Design review: an antibody Fv against a peptidase MA-like domain-containing protein from Thermotogales

Target (residues unprefixed): MGVRILNDLPEIAVHNIQEFLLETGLTLPPTPVVIYEAESLDEFHRLTGKPYSIGGVYSDFQIVIQPVQILKRKGVFIQVLTHELLHWILYGLEEKYQEPLISWWLGLRKDESFTHYLDLNYNGDLALFVRLHWKDQRIPPR

Starting Fv (heavy chain H:, light chain L:, each numbered sequentially): VH: QVQLVQSGAEVKKPGASVKVSCKAFGYTFTRYWIHWVRQAPGQGLEWVGWILPLTGDTRYAQKFQGRVTMTRDTSISTAYMELSRLRSDDTAVYYCARAYRGSPQEFDSWGQGTMVTVSS VL: DIQMTQSPSSVSASVGDRVTIACQASQYVYGYLNWYQQRPGKAPQLLIYAASNLQSGVPSRFSGSGSGTDFTLTINSLQPEDFATYYCQQGNSYPFTFGGGTKLEIK

In silico complex, binder last:
């Protein structure tokens, strides 16, 4: 398999995860995630089926990312890694909300629509939003 | 419309301290990192450090370690930078700037700056 | 600390000209390179992030390129409002550091 396991998290990613857990009221998932670094862009595409414009994919407690050196050359390594780790943390959230929430929380440039939605419908309470949209087949932590 | 509004100009003597404020408008203060950057007259920009408004965690450039303290008050969406034991080469405009969590090294919005003059 | 060297330190050009500003890092910074514009008496404004991406609201006549240690900012078809000082900044390693600036003067 043309991948290797990534074991060390950058400091910035750790800070982002800690803040996300605090703001959502979540704890780390009971199943750990394994992070695989593809050896090449072609290998990434072969493993994930994603175009080269996609830096990483989370699926079923596995993360596959493009080669770290390539993500760093694009200036997006931390962003891509954190994005996929947030999918892992949100494993029980309804799928249609995961990408919008993550993009919003990491700071999509100029997109404050989710902030307004959260303020209007949940009084700005992200933990409440996450709890109410958690899939019933898993009992969310309280 | 994102806006960072800083406190007014300060004149200080060597050995004193200064505390500059930076109030955030138009966005959720705790969702973004806050950096402090200074610019001596006629010179370039120098990074001082950052604060995470949600947790209060900080990181300072080693040059300022021991003299700078960054704090915030989330109830009024305001960040603070205090610089102690001032010297003449601390004379500069001090800027706050925000950054996205996903790319905290990119300073996407800046305050208007606060001139701090240190003179005998 | 990573030293950021800009050249030229100043440039004088006419409206409509193409201007290129260089930035060199003393160590490898990958694509973690940003460009800021600072007009006289104003705070800096982000123009380019991650070496080549235009910040929202920035005119398409601005472009950035490079990776590693050598970076360029290009302004095509210079306009009168482009009179400013331009700074590069690396975001790869603490402390984050800026170039010395390039002052663009329009004739």
């Amino acid at each position: 398999m043309g991948v290797r396991i990534l074991n060390d998290l950058p400091e910035i990613a750790v800070h982002n995860i800690q803040e996300f857990l605090l703001e959502t009221g979540l704890t780390l998932p009971p199943t750990p995630v394994v992070i695989y670094e593809a050896e090449s862009l072609d290998e990434f595409h072969r493993l994930t089926g994603k175009p080269y414009s996609i830096g990483g994919v989370y699926s079923d407690f596995q993360i596959v990312i493009q080669p770290v050196q390539i993500l760093k050359r694009k200036g997006v390594f931390i962003q891509v890694l954190t994005h996929e780790l947030l999918h892992w943390i949100l494993y029980g959230l309804e799928e249609k909300y995961q990408e919008p929430l993550i993009s919003w929380w990491l700071g999509l440039r100029k997109d404050e629509s989710f902030t307004h939605y959260l303020d209007l419908n949940y009084n700005g309470d992200l933990a409440l939003f996450v709890r109410l949209h958690w899939k019933d087949q898993r009992i969310p932590p309280r | 419309q994102v806006q960072l509004v800083q406190s007014g100009a300060e004149v200080k003597k060597p050995g004193a301290s200064v505390k500059v404020s930076c109030k955030a408008f138009g966005y959720t203060f705790t969702r973004y990192w806050i950096h402090w950057v200074r610019q001596a007259p006629g010179q370039g920009l120098e990074w001082v450090g950052w604060i995470l408004p949600l947790t209060g965690d900080t990181r300072y450039a080693q040059k300022f370690q021991g003299r700078v303290t960054m704090t915030r008050d989330t109830s009024i969406s305001t960040a603070y930078m205090e610089l102690s034991r001032l010297r003449s080469d601390d004379t500069a405009v001090y800027y706050c700037a925000r950054a996205y969590r996903g790319s905290p090294q990119e300073f996407d919005s800046w305050g208007q700056g606060t001139m701090v003059t240190v003179s005998s | 600390d990573i030293q950021m060297t800009q050249s030229p330190s100043s440039v004088s050009a006419s409206v409509g000209d193409r201007v290129t500003i260089a930035c060199q890092a003393s160590q490898y910074v990958y694509g973690y390179l940003n460009w800021y514009q600072q007009r006289p008496g104003k705070a800096p404004q982000l123009l380019i992030y991650a070496a080549s991406n235009l910040q929202s609201g920035v005119p398409s006549r601005f472009s950035g390129s490079g990776s590693g240690t050598d970076f360029t900012l290009t302004i095509n078809s210079l306009q009168p409002e482009d009179f400013a000082t331009y700074y590069c900044q690396q975001g790869n390693s603490y402390p984050f550091t800026f170039g010395g600036g390039t002052k663009l003067e329009i004739k």

All structures and outcomes here were computed rather than measured, so every effect on binding is a prediction.

Round 1. L:Phe96→Trp changed a CDR-L3 residue that had no consistent contact with the target. The swap was predicted to strengthen binding greatly and became the baseline. The new indole only grazed Ile12, while H:Arg101 gained packing against Asn16. So slight a touch hardly explains the gain, though the larger ring may have braced the neighboring loops.

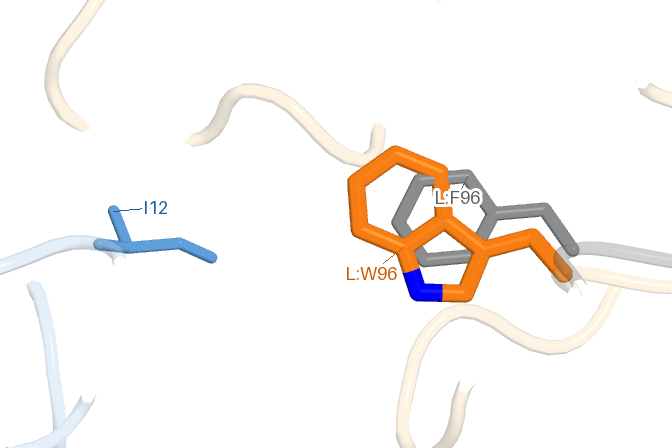
L:Phe96→Trp beside Ile12, with the old side chain in gray, the new one in orange and the target in blue. In every panel, a dashed line is a polar contact in that particular model; the description keeps to bonds found in a majority of the models.

Round 2. L:Ala50→Asp placed a carboxylate in CDR-L2, where alanine had brushed Lys74 and Gly75. It was predicted to be strongly deleterious and was dropped. The Fv could no longer be placed reliably on the target. Despite the nearby lysine, aspartate may have been too large, or too costly to strip of water, against this stretch of backbone.

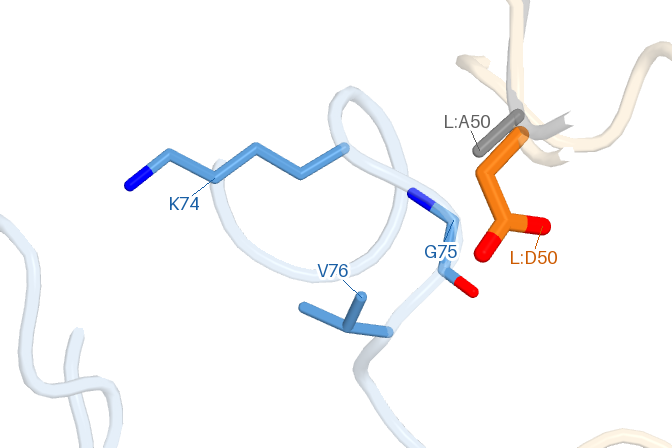
L:Ala50→Asp with Lys74, Gly75 and Val76.

Round 3. H:Thr55→Asp altered a CDR-H2 residue in light contact with Glu19 and Leu22. Binding was predicted to weaken sharply, so the baseline stood. No dependable pose emerged, but repulsion between the new carboxylate and Glu19 is a plausible cause.

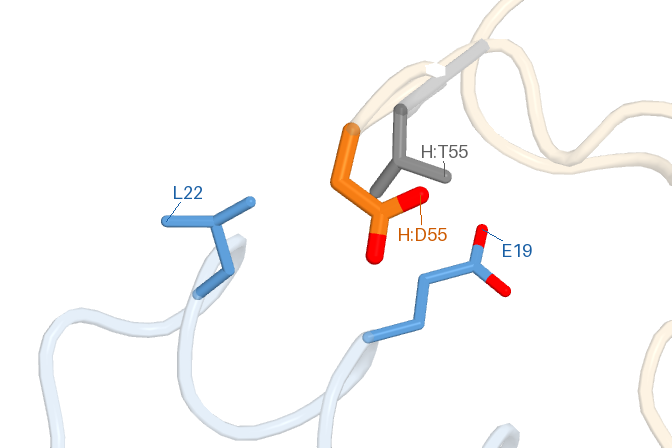
H:Thr55→Asp with Glu19 and Leu22.

Round 4. L:Tyr30→Arg replaced a CDR-L1 ring that lay against Lys72. The swap was predicted to be highly deleterious, and tyrosine stayed. The modeled complex was too uncertain to read contacts from. Arginine probably gave up an aromatic surface suited to the lysine's aliphatic chain while bringing positive charge toward Lys72 and Arg73.

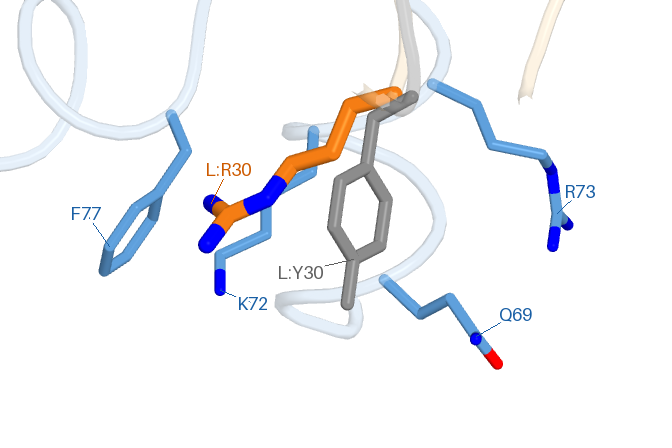
L:Tyr30→Arg laid onto the earlier pose, with Gln69, Lys72, Arg73 and Phe77.

Round 5. H:Trp50→Tyr + L:Tyr30→Glu changed residues that rested on His15 and Lys72, respectively. Together they were predicted to be neutral, and neither was kept. H:Tyr50 hydrogen-bonded to His15, and L:Glu30 still leaned on Lys72. Elsewhere, H:Trp33 gained a hydrogen bond to Glu19 and H:Arg101 lost its packing with Asn16. Glutamate may suit the basic patch better than arginine did, although the two swaps could have offset each other.

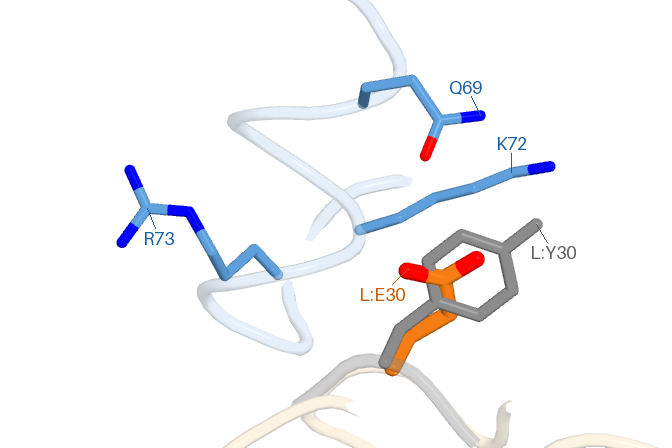
L:Tyr30→Glu with Gln69, Lys72 and Arg73.

Round 6. H:Gly102→Tyr + L:Gln55→Tyr replaced a CDR-H3 glycine that shared a backbone hydrogen bond with Leu106 and a CDR-L2 glutamine that skimmed Lys110. The pair was predicted to weaken binding greatly and was set aside. H:Tyr102 traded that bond for packing against Gln79, Leu106, Gly107 and Leu108, while L:Tyr55 made no lasting contact. H:Trp33 gained a hydrogen bond to Glu19, but H:Tyr100 left Gly107 and L:Tyr32 lost its bond to the Phe77 backbone. The bulky CDR-H3 ring may have displaced its neighbors, though neither swap was tested alone.

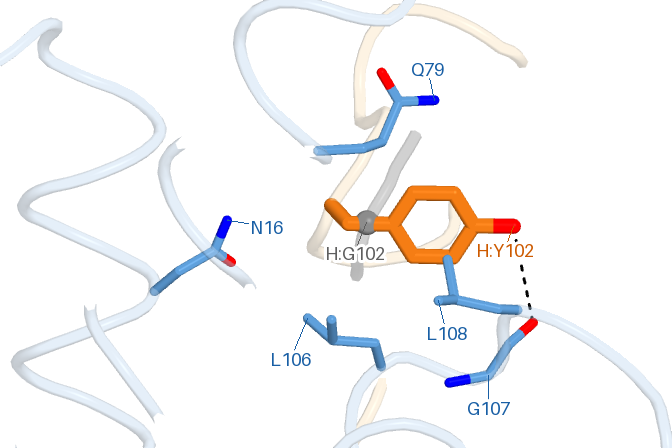
H:Gly102→Tyr with Asn16, Gln79, Leu106, Gly107 and Leu108.

Round 7. H:Tyr100→Gln removed a CDR-H3 ring that lay across Gly107 and Lys110. The predicted effect was neutral, leaving the baseline unchanged. Glutamine retained only the Gly107 contact. H:Arg101 lost its packing with Asn16 but gained packing and a backbone hydrogen bond with Leu106, and H:Ser103 hydrogen-bonded to Gln79. These exchanges seem to have balanced, suggesting that the ring was dispensable.

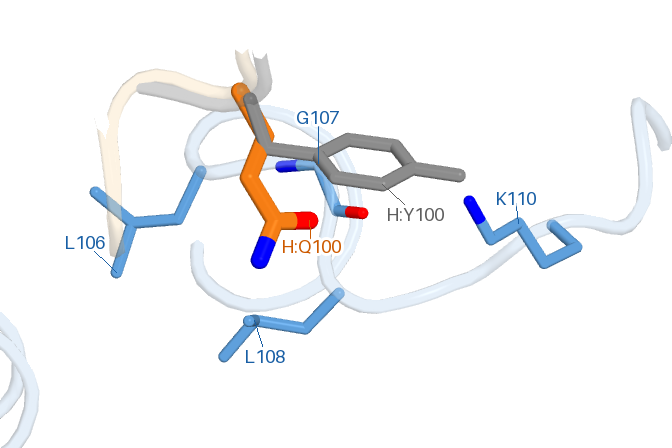
H:Tyr100→Gln with Leu106, Gly107, Leu108 and Lys110.

Round 8. H:Tyr32→Arg + H:Leu54→Tyr changed a CDR-H1 residue just within reach of Glu112 and a CDR-H2 leucine seated against Glu19, Leu22 and Glu23. The combination was predicted to be severely deleterious and was discarded. Without a trustworthy pose, the cause remained open. Tyrosine may have crowded the helix where leucine fitted, or the loss of the H:Tyr32 ring may have unsettled CDR-H1.

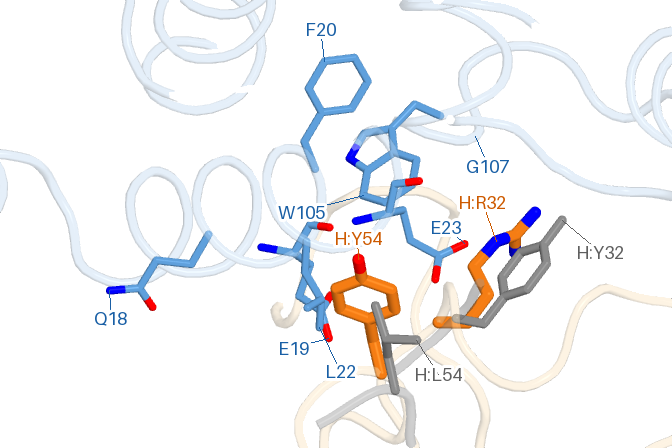
H:Tyr32→Arg + H:Leu54→Tyr laid onto the earlier pose, with target residues including Glu19, Leu22, Glu23 and Trp105.

Round 9. H:Tyr100→Asn put a shorter amide in place of the ring on Gly107 and Lys110. This was predicted to be beneficial and joined the baseline. Asparagine stayed against Gly107, which H:Tyr32 now also contacted, and H:Thr55 formed backbone and side-chain hydrogen bonds to Glu19. Packing was lost between H:Trp33 and His15 and between H:Arg101 and Asn16. Because glutamine had been neutral, the shorter length probably mattered, perhaps letting the heavy-chain loops settle differently.

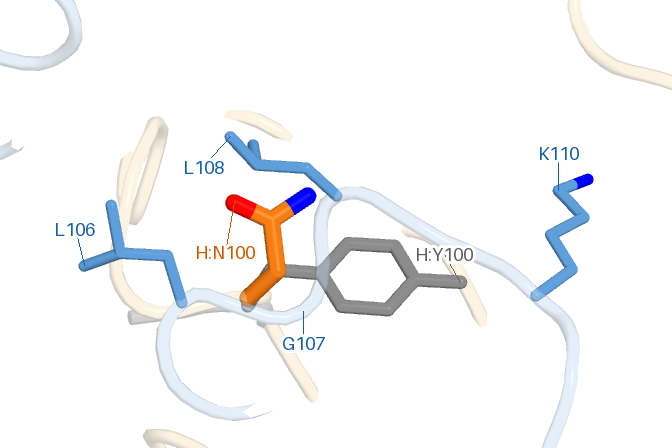
H:Tyr100→Asn with Leu106, Gly107, Leu108 and Lys110.

Round 10. H:Gly102→Ala added a methyl group to the residue whose backbone bonded to Leu106. Predicted binding was essentially unchanged, and the baseline kept glycine. Alanine lost that bond but nestled against Gln79 and Leu108, and H:Trp33 regained His15. The packing apparently made up for the bond, so its loss alone probably did not explain round 6.

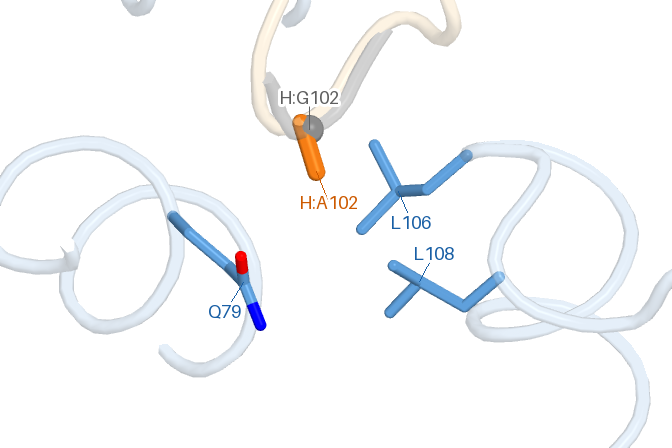
H:Gly102→Ala with Gln79, Leu106 and Leu108.

Round 11. H:Leu52→Ile + H:Gly102→Ala reshaped a CDR-H2 side chain lying on His15 and Glu19 and again replaced the glycine bonded to Leu106. The pair was predicted to strengthen binding, and both swaps entered the baseline. Isoleucine kept the leucine's partners, and alanine sat against Gln79. H:Trp33 gained His15 packing and a hydrogen bond to Glu19, while H:Asn100 bonded to the Leu106 backbone. H:Thr55 lost its bonds to Glu19, and H:Tyr32 left Gly107. Since alanine alone had been neutral, the gain appeared to need isoleucine, whose β-branched shape may have improved the fit on the helix, by itself or together with alanine.

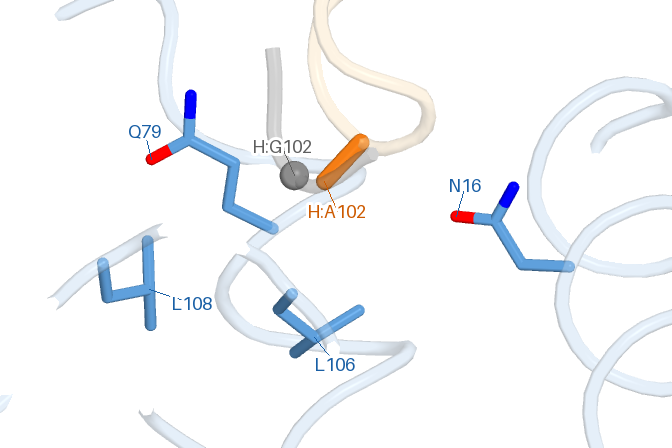
H:Gly102→Ala with Asn16, Gln79, Leu106 and Leu108.

Round 12. H:Asp57→Ser + L:Tyr28→Lys changed a CDR-H2 residue resting on His15 and a CDR-L1 residue grazing Arg73. The result was predicted to be neutral, and neither swap was carried forward. Serine only just reached His15, and lysine brushed Gln69. Both positions probably lie at the rim, where charge and size matter less.

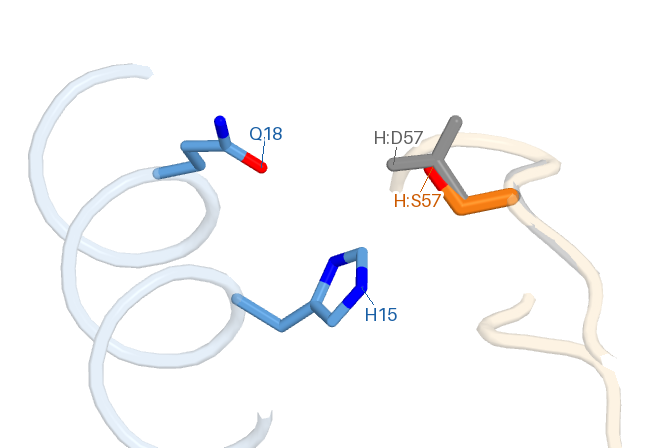
H:Asp57→Ser with His15 and Gln18.

Round 13. H:Arg31→Lys replaced a CDR-H1 arginine that lay against Trp104 and hydrogen-bonded to its backbone. Binding was predicted to stay about level, so arginine remained. Lysine kept the bond without the packing, which suggests that a long, positive hydrogen-bond donor was enough here.

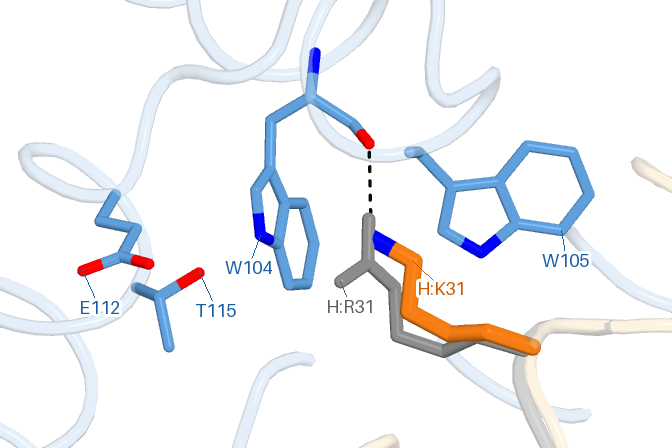
H:Arg31→Lys with Trp104, Trp105, Glu112 and Thr115.

Round 14. H:Trp33→Met + H:Arg59→Trp replaced a CDR-H1 indole that covered Ile12 and His15 and bonded to Glu19, along with a CDR-H2 arginine salt-bridged to Glu11. The swaps were predicted to weaken binding drastically, and the baseline held. No reliable complex was obtained. Methionine cannot supply the indole's hydrogen bond and tryptophan cannot form a salt bridge, so either or both could have been responsible.

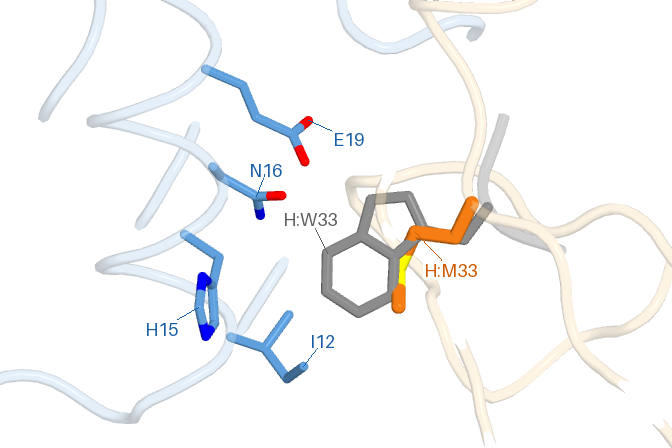
H:Trp33→Met with Ile12, His15, Asn16 and Glu19.

Round 15. H:Arg31→Leu + L:Tyr30→Gln changed the partners of Trp104 and Lys72. This pair was predicted to be strongly deleterious and was not adopted. The Fv shifted, leaving leucine in faint contact with Asn121 and glutamine without a steady partner. H:Ala102 came off Gln79, and L:Tyr32 came off Lys72. Removing a hydrogen-bond donor and an aromatic surface may have loosened both chains, but their shares could not be separated.

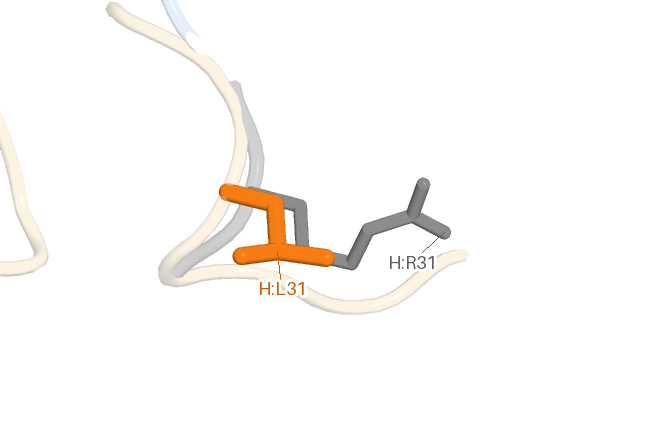
H:Arg31→Leu with the old binder laid onto the new pose and no target residue near enough to draw.

The best design was the baseline from round 11, carrying H:Leu52→Ile + H:Tyr100→Asn + H:Gly102→Ala + L:Phe96→Trp. It was predicted to bind far more strongly than the starting Fv, with a confidently modeled interface.

Final Fv: VH: QVQLVQSGAEVKKPGASVKVSCKAFGYTFTRYWIHWVRQAPGQGLEWVGWIIPLTGDTRYAQKFQGRVTMTRDTSISTAYMELSRLRSDDTAVYYCARANRASPQEFDSWGQGTMVTVSS VL: DIQMTQSPSSVSASVGDRVTIACQASQYVYGYLNWYQQRPGKAPQLLIYAASNLQSGVPSRFSGSGSGTDFTLTINSLQPEDFATYYCQQGNSYPWTFGGGTKLEIK

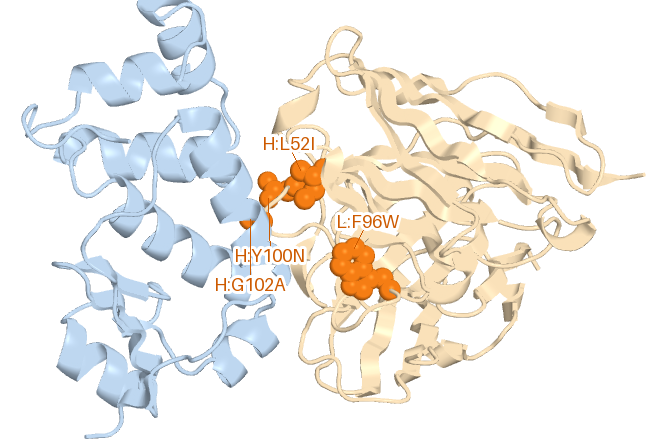
The final complex, with the target in pale blue, the binder in pale orange and the changed side chains as orange spheres.

Along the target's helix from Glu11 to Glu23, the predictions favor hydrophobic packing supported by positive charges and hydrogen-bond donors. H:Trp33, H:Trp50, H:Ile52, H:Leu54 and H:Pro104 covered Ile12, His15, Glu19 and Leu22. H:Arg59 and H:Arg101 formed salt bridges with Glu11 and Glu19, and L:Tyr94 and H:Trp33 hydrogen-bonded to the same acids. L:Trp96 was much preferred to phenylalanine despite its slight contact.

Around Trp104 to Gly107, they favor donors to the target's backbone: arginine or lysine at H:31 and the short amide of H:Asn100, with a small residue at H:102 beside Gln79. At Lys72, they favor keeping the backbone bond from L:Gly31 and packing from L:Tyr30 and L:Tyr32, although glutamate at L:30 was tolerated in one pairing.

The predictions argue against aspartate at H:55 or L:50 and arginine at L:30. On the less certain evidence of paired swaps, they also discourage bulky rings at H:54 or H:102, leucine at H:31, and giving up H:Trp33 or H:Arg59.